# Fitting a minibinder to an aromatic patch on spider lysozyme

This site on a lysozyme from Entelegynae spiders posed a mixed chemical problem. Tryptophan, phenylalanine and tyrosine rings lay among acidic and basic side chains, so a binder had to cover greasy surface while leaving the neighboring charges either paired or in water.

Target sequence: MSLLQMVPLAIFITCVSAQWPRRARVPEVDQNCMECICQASTSCDETAKCHYDGANNYFCGPYVISWAYWFDAGKHGNRGQPGDFEICLKNKTCAEHTVRGYMRRYGRDCDGSGTIDCVDFARIHKLGFGQCSSNSILDTPYWENFELCNMENQNNDFLDIDARSRSKLSNDIER

Starting minibinder, 71 residues: QLEDLSDQEMFERILRGRYRNIMEQNGIPEDEQQQFLDDVFAPDGPFQQGEFESFPEAENYLREQFGLPPQ

Co-folded model of the target and the binder:
Amino acid sequence: MSLLQMVPLAIFITCVSAQWPRRARVPEVDQNCMECICQASTSCDETAKCHYDGANNYFCGPYVISWAYWFDAGKHGNRGQPGDFEICLKNKTCAEHTVRGYMRRYGRDCDGSGTIDCVDFARIHKLGFGQCSSNSILDTPYWENFELCNMENQNNDFLDIDARSRSKLSNDIER
Amino acid sequence: QLEDLSDQEMFERILRGRYRNIMEQNGIPEDEQQQFLDDVFAPDGPFQQGEFESFPEAENYLREQFGLPPQ
Repeated sequence: MSLLQMVPLAIFITCVSAQWPRRARVPEVDQNCMECICQASTSCDETAKCHYDGANNYFCGPYVISWAYWFDAGKHGNRGQPGDFEICLKNKTCAEHTVRGYMRRYGRDCDGSGTIDCVDFARIHKLGFGQCSSNSILDTPYWENFELCNMENQNNDFLDIDARSRSKLSNDIER
Repeated sequence: QLEDLSDQEMFERILRGRYRNIMEQNGIPEDEQQQFLDDVFAPDGPFQQGEFESFPEAENYLREQFGLPPQ
């Protein structure tokens, strides 16, 4: 009698462990961003083949993509034939579908800035989604080449806006 | 050359190579490396049963067997 009378039912509202995180919408990787990832990977060498690195990791094509990456991205170009992933990954268009598939699945804000953008895609591409927050990437040739390309794209966007403004002014002036 | 391997066999091949290199760099003797990998990839284990739907899931299973935190 005394034990039951002394225990208020502390019903803790347990959040169902499936917190249904609304996945932040992952924007599509635009072509300018894709180009910068390609340049950072192989200088976008469309003749790039497959190779093992010194740690027995196997990569293919101008985007330097592994089988595990290709698998998780949805096995683009798979027709059930041996070597389908190598054929896909050596083809620039199929490799780009693979990058987009991977980012659609695994795209995230790698540094907690609140947005998902090309910097995040470039991090994920090189490090994988699980390690994409690591700053080890910042002192690599990959990152240096990526940033040079990305800054050039920003400059081109500025020049394109300025050219449109000059073109409008020129058209308004009659001779 | 990765002909005729199932997806789970591909997971196994990649993980064997990666974690052998890790053990080698940590000074684990080669026979102990081989025994540990053979135990993890036992013929009636999850890799042969096709239990993994993603590479991170497969790698995190292996990491647990090594006493490593998941990624």

At the start, the binder's first helix laid Asp7, Met10, Phe11 and Ile14 against target Trp67. Binder Asp7 and Phe11 also met target Phe71, and Asp7 formed a salt bridge with target Lys75. From the binder's third helix, Phe55 rested on target Ala68 and hydrogen-bonded through its backbone to target Asp72, while Pro56 met target Phe129.

Each round mutated the best design so far, called the parent. All structures and effects described here came from computation, and none was measured experimentally.

## Round 1

After mutation of arginine 13 to leucine and serine 54 to threonine, predicted binding was worse than the parent's. Binder position 13 traded a glancing contact with target Tyr52 for one with Asn56, and position 54 stayed peripheral. Binder Glu3 came near target Glu86, a possible source of repulsion, but neither mutation could be singled out.

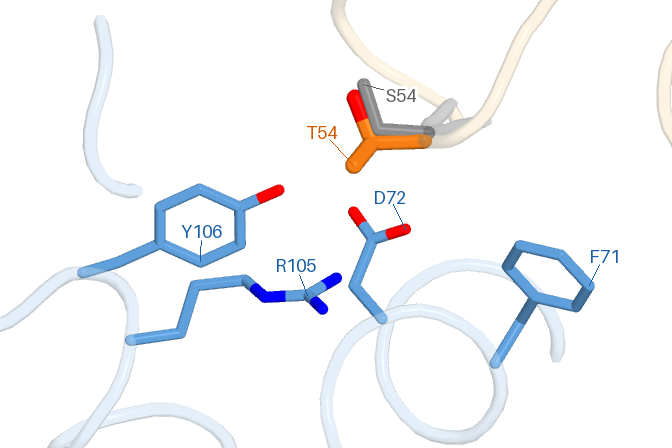
Binder serine 54 (gray) to threonine (orange), with target Phe71, Asp72, Arg105 and Tyr106 (blue). In every panel, a dashed line is a polar contact in that particular model; only those that persist from model to model count as bonds in the text.

## Round 2

Relative to the parent, arginine 13 to leucine with glutamate 53 to aspartate greatly weakened the modelled association. The binder could no longer be placed reliably. Both original residues had only grazed the target, so their contacts did not explain so large a loss.

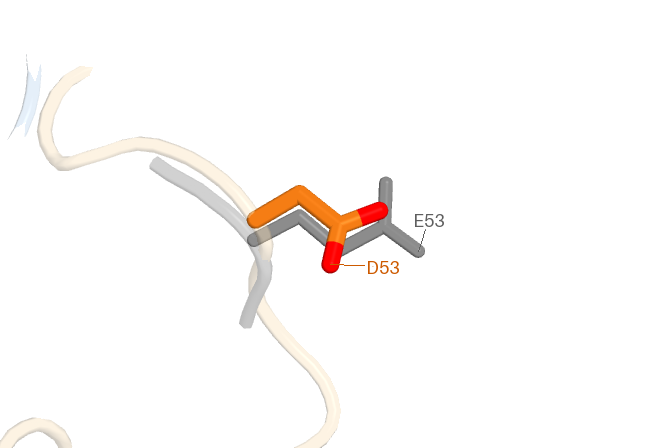
Binder glutamate 53 to aspartate, with no target residue near enough to draw.

## Round 3

With arginine 18 changed to asparagine and phenylalanine 55 to tyrosine, computed binding deteriorated. Binder Tyr55 kept the contacts with target Ala68 and Asp72, and Asn18 only skimmed the surface. Elsewhere, binder Asp7 lost its packing against target Trp67 and Phe71, and binder Glu3 approached target Glu86, so the cost may have been indirect.

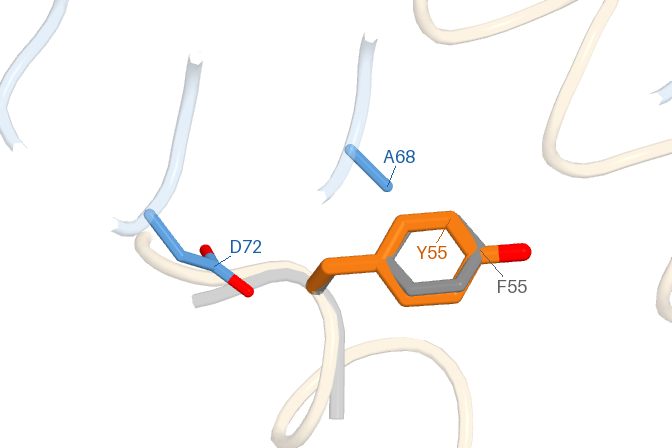
Binder phenylalanine 55 to tyrosine, with target Ala68 and Asp72.

## Round 4

After isoleucine 14 to threonine and arginine 20 to glutamate, predicted binding was far better than the parent's, and this variant became the new parent. Binder Thr14 only brushed target Trp67, where isoleucine had packed, and position 20 had no lasting target contact before or after.

The gains appeared elsewhere. Binder Phe55 now reached target Trp67 and Phe71, and binder Arg18 settled on target Ala68. A few contacts went, including the hydrogen bond from binder Asn21 to the backbone of target Ala55. A shift that brought the aromatic rings together plausibly explained the gain, though this round did not separate the two mutations.

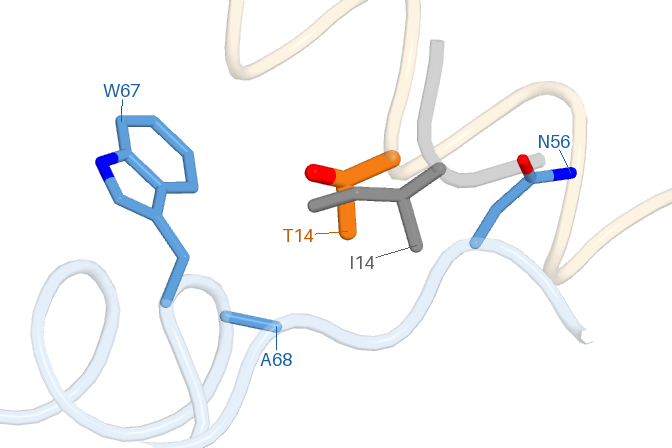
Binder isoleucine 14 to threonine, with target Asn56, Trp67 and Ala68.

## Round 5

Mutating aspartate 4 to serine and arginine 18 to proline sharply weakened the predicted association, leaving no dependable binding geometry. Binder Asp4 had hardly met target Pro82, whereas Arg18 had leaned on target Ala68. Proline lacks the backbone NH that a helix needs, so distortion of the first helix was a likely cause.

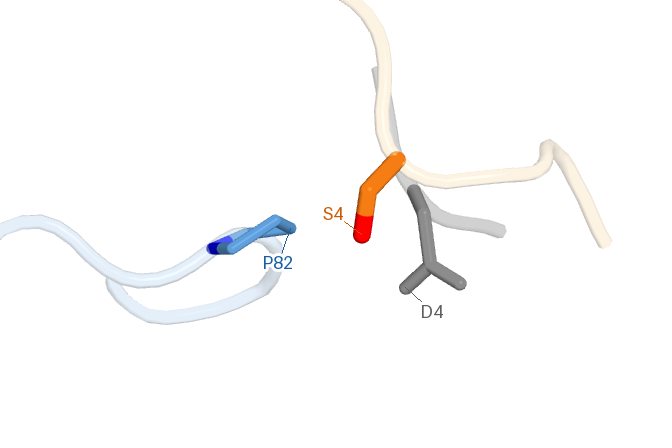
Binder aspartate 4 to serine, overlaid on the parent's pose, with target Pro82.

## Round 6

Following glutamate 53 to glutamine and serine 54 to glutamate, modelled binding deteriorated. Binder position 53 still just grazed target Phe71. Unlike the lightly touching serine, Glu54 hydrogen-bonded to target Tyr106, but it also put a negative charge beside target Asp72. The repulsion may have outweighed the new bond.

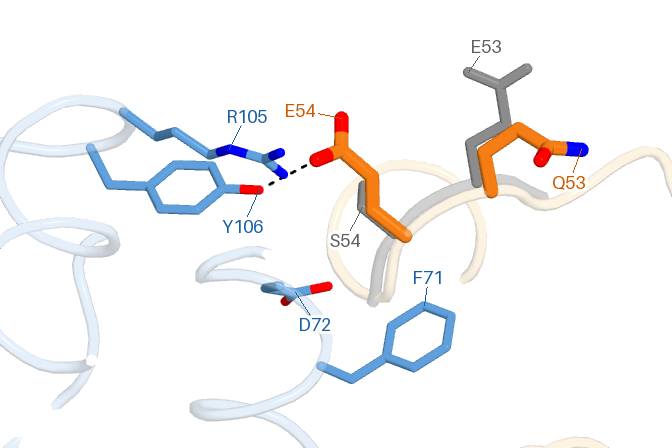
Binder serine 54 to glutamate and glutamate 53 to glutamine, with target Phe71, Asp72, Arg105 and Tyr106.

## Round 7

With leucine 5 mutated to isoleucine and arginine 13 to alanine, binding was predicted to be worse than the parent's. In this parent, binder Arg13 lay against target Tyr52 and hydrogen-bonded to it, and alanine did neither. Binder Arg18 also came off target Ala68. These losses probably mattered more than the faint touch that binder position 5 gave up on target Pro82.

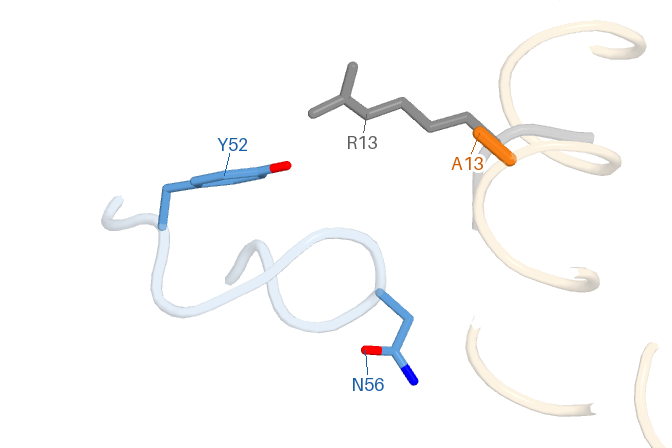
Binder arginine 13 to alanine, with target Tyr52 and Asn56.

## Round 8

Phenylalanine 11 to tyrosine with serine 54 to tyrosine did not appreciably alter the computed association, and the parent was kept. Binder Tyr11 preserved the ring packing against target Trp67 and Phe71. Binder Tyr54 added contact with target Asp72 and Arg105, including a hydrogen bond to the arginine, yet the pair brought no net benefit.

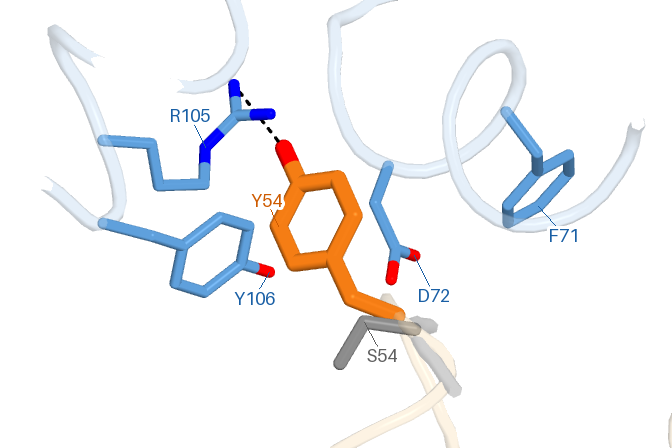
Binder serine 54 to tyrosine, with target Phe71, Asp72, Arg105 and Tyr106.

## Round 9

After glutamate 3 to phenylalanine and phenylalanine 55 to proline, predicted binding deteriorated severely, and the binder's placement became uncertain. Binder Glu3 had been marginal, but Phe55 had covered target Trp67, Ala68, Phe71 and Asp72. Proline offered neither an aromatic ring nor a backbone hydrogen-bond donor, which made it the likelier culprit.

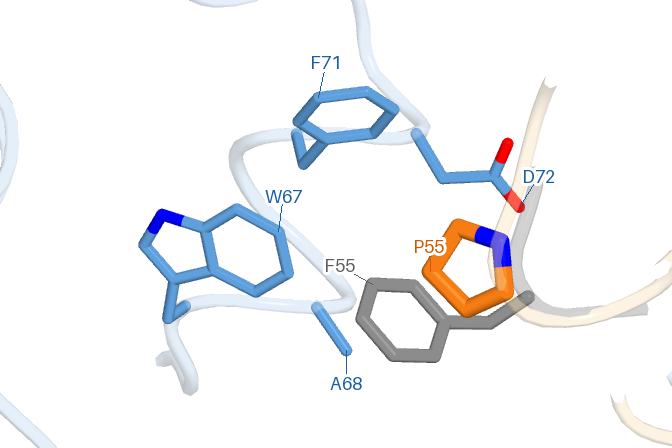
Binder phenylalanine 55 to proline, with target Trp67, Ala68, Phe71 and Asp72.

## Round 10

With threonine 14 returned to isoleucine and glutamate 53 changed to aspartate, modelled binding was better than the parent's, and both mutations were carried forward. Binder Ile14 again packed against target Trp67, whose indole presumably suited a hydrocarbon neighbor better than a small polar one. Binder Asp53 only brushed target Phe71, as glutamate had, and binder Arg18 left target Ala68.

Since threonine proved dispensable, the gain in round 4 probably owed more to binder Glu20. Asp53, part of a heavy loss in round 2, was evidently acceptable in this background.

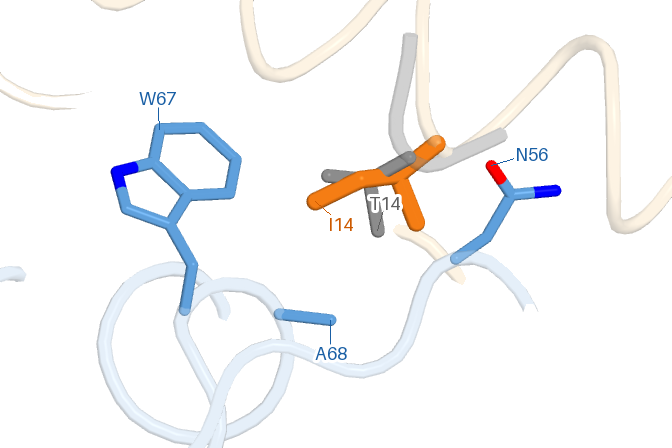
Binder threonine 14 to isoleucine, with target Asn56, Trp67 and Ala68.

## Round 11

Relative to the new parent, aspartate 7 to serine with serine 54 to phenylalanine weakened the predicted association. Binder Ser7 lost the salt bridge to target Lys75 and most of the contact with Trp67. Binder Phe54 gained packing against target Asp72 and Arg105, which apparently did not make up for the missing charge pair.

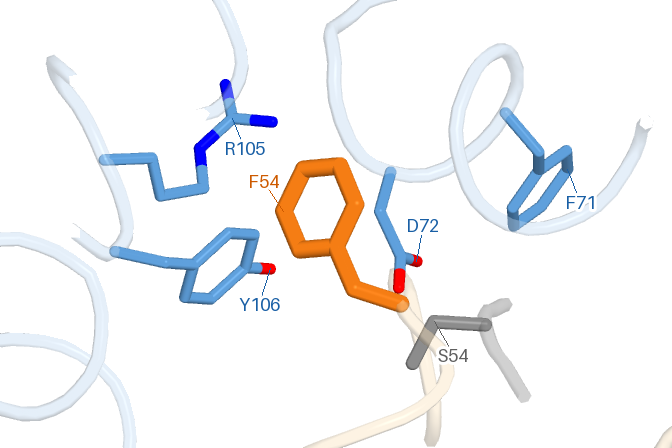
Binder serine 54 to phenylalanine, with target Phe71, Asp72, Arg105 and Tyr106.

## Round 12

After leucine 2 to tryptophan and leucine 5 to methionine, computed binding remained comparable, so the parent stayed. Binder Trp2 lay on target Tyr52 and Tyr58 just as leucine had, and position 5 remained off the interface. The larger ring found no additional partner.

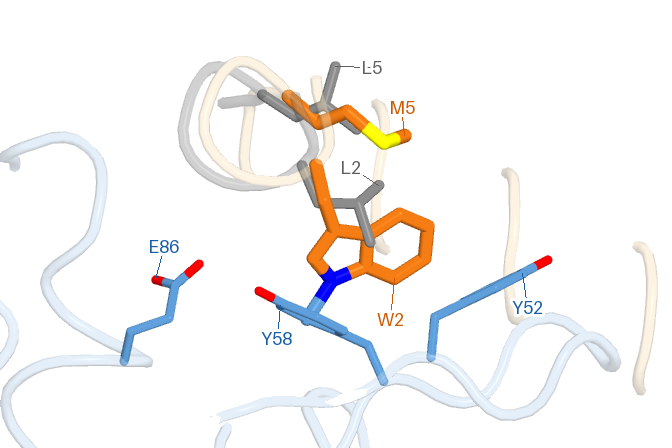
Binder leucine 2 to tryptophan and leucine 5 to methionine, with target Tyr52, Tyr58 and Glu86.

## Round 13

Following leucine 2 to isoleucine and proline 56 to phenylalanine, expected binding was worse than the parent's. Binder Ile2 kept target Tyr52 and Tyr58, while Phe56 kept target Tyr106 and Phe129 and added a backbone hydrogen bond to Asp72. However, binder Phe55 lost its packing against that aspartate, and binder Gln71 slid from target Phe129 to Gly130. The bulkier residue may have disturbed its neighbors.

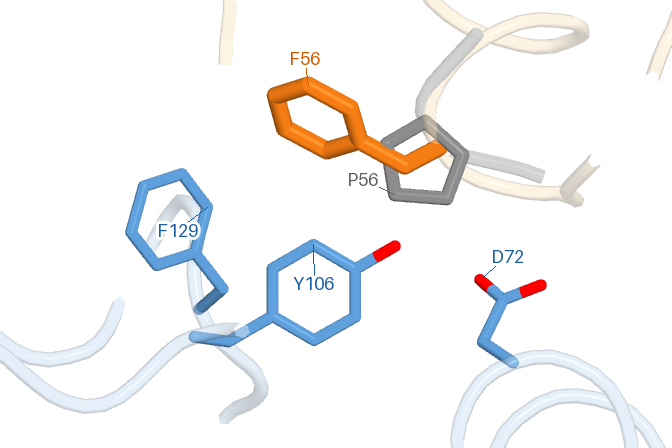
Binder proline 56 to phenylalanine, with target Asp72, Tyr106 and Phe129.

## Round 14

Leucine 2 to isoleucine with arginine 13 to threonine left the modelled association essentially unaltered, and neither was adopted. Binder Ile2 again met target Tyr52 and Tyr58. In this parent, binder Arg13 merely grazed target Asn56, as did threonine, so there was no hydrogen bond to lose. The tolerance of Ile2 here pointed toward Phe56 as the problem in round 13.

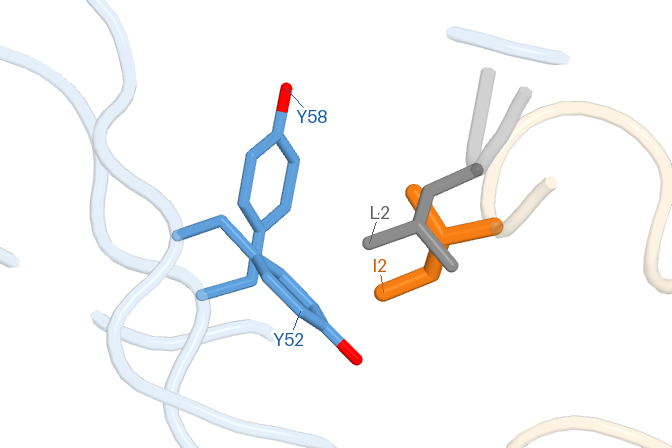
Binder leucine 2 to isoleucine, with target Tyr52 and Tyr58.

## Round 15

With leucine 5 mutated to threonine and phenylalanine 55 to arginine, predicted binding deteriorated greatly, and no trustworthy complex emerged. Binder Leu5 had no stable contact to give up. Although target Asp72 was nearby, a flexible, charged arginine was probably a poor replacement for the ring against target Trp67, Ala68 and Phe71.

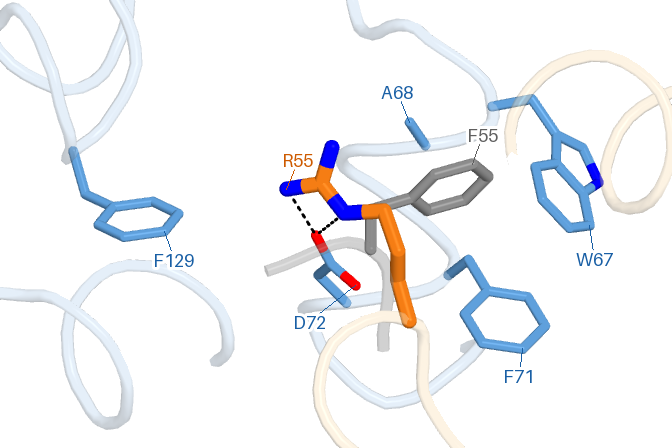
Binder phenylalanine 55 to arginine, with target Trp67, Ala68, Phe71, Asp72 and Phe129.

## Round 16

After aspartate 7 to phenylalanine and methionine 10 to phenylalanine, computed binding was far worse than the parent's, with no well-defined placement. Both original residues had rested on target Trp67. The mutations removed the charge partner of target Lys75, and two rigid rings may also have overcrowded the helix face.

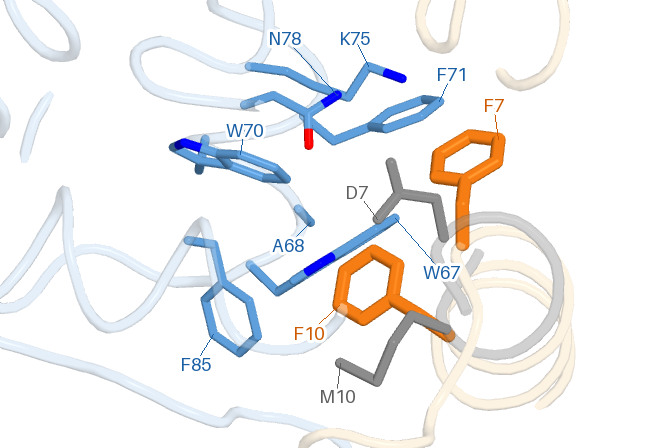
Binder aspartate 7 and methionine 10 to phenylalanine, overlaid on the parent's pose, with target Trp67, Ala68, Trp70, Phe71, Lys75, Asn78 and Phe85.

## Round 17

Glutamate 3 to proline with phenylalanine 55 to leucine greatly weakened the predicted association. Binder Pro3 removed the like charge near target Glu86 and made a backbone hydrogen bond to target Gly83, both seemingly helpful. Binder Leu55, however, held only target Ala68 and Asp72 and no longer reached Trp67 or Phe71, suggesting that hydrophobicity alone was insufficient there.

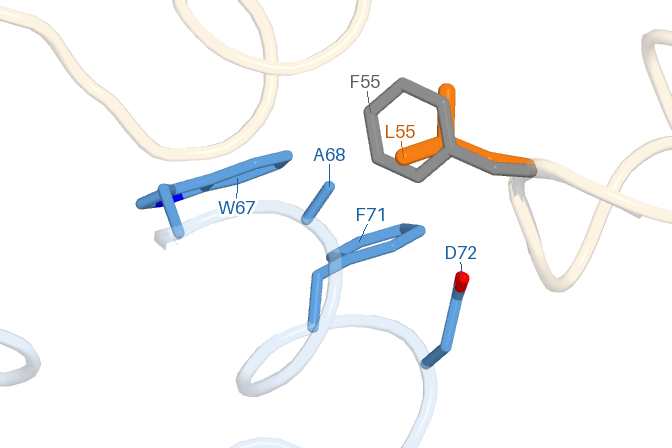
Binder phenylalanine 55 to leucine, with target Trp67, Ala68, Phe71 and Asp72.

## Round 18

After isoleucine 14 to asparagine and phenylalanine 55 to leucine, modelled binding deteriorated steeply. Binder Asn14 still touched target Trp67, though with a polar amide, and binder Asp7 lost its packing there. Leu55 again missed target Trp67 and Phe71. The same loss alongside a different second mutation strengthened the case against leucine.

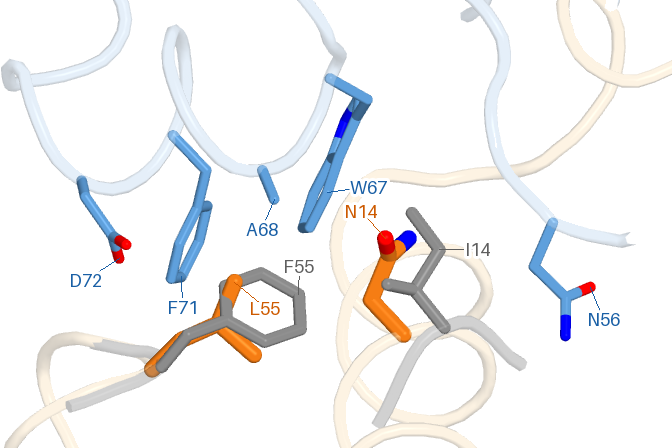
Binder phenylalanine 55 to leucine and isoleucine 14 to asparagine, with target Asn56, Trp67, Ala68, Phe71 and Asp72.

## What this target wanted from a binder

The best design was the one from round 10: QLEDLSDQEMFERILRGRYENIMEQNGIPEDEQQQFLDDVFAPDGPFQQGEFDSFPEAENYLREQFGLPPQ

It was predicted to bind far better than the start, yet differed only by arginine 20 to glutamate and glutamate 53 to aspartate. Neither residue made a substantial target contact, so the benefit was probably indirect.

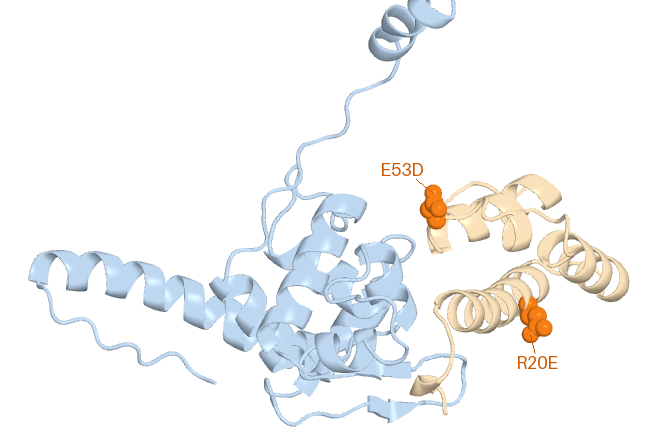
The final complex, with the target pale blue, the binder pale orange, and binder Glu20 and Asp53 as orange spheres.

The predictions favored covering target Trp67 and Phe71 from two helices. One supplied Met10, an aromatic ring at 11 and Ile14, with Asp7 paired to target Lys75. The other supplied Phe55, reaching both target rings and bonding through its backbone to target Asp72, and compact Pro56 against target Tyr106 and Phe129. At binder position 2, leucine, isoleucine and tryptophan all appeared to serve against target Tyr52 and Tyr58, and away from the main contacts Glu20 and Asp53 were worth keeping.

Because mutations came in pairs, the cautions remained inferences. The predictions disfavored every variant that replaced binder Phe55 or Asp7, as well as those with proline in the first helix, extra bulk at binder position 10 or 56, or an acid at 54 beside target Asp72.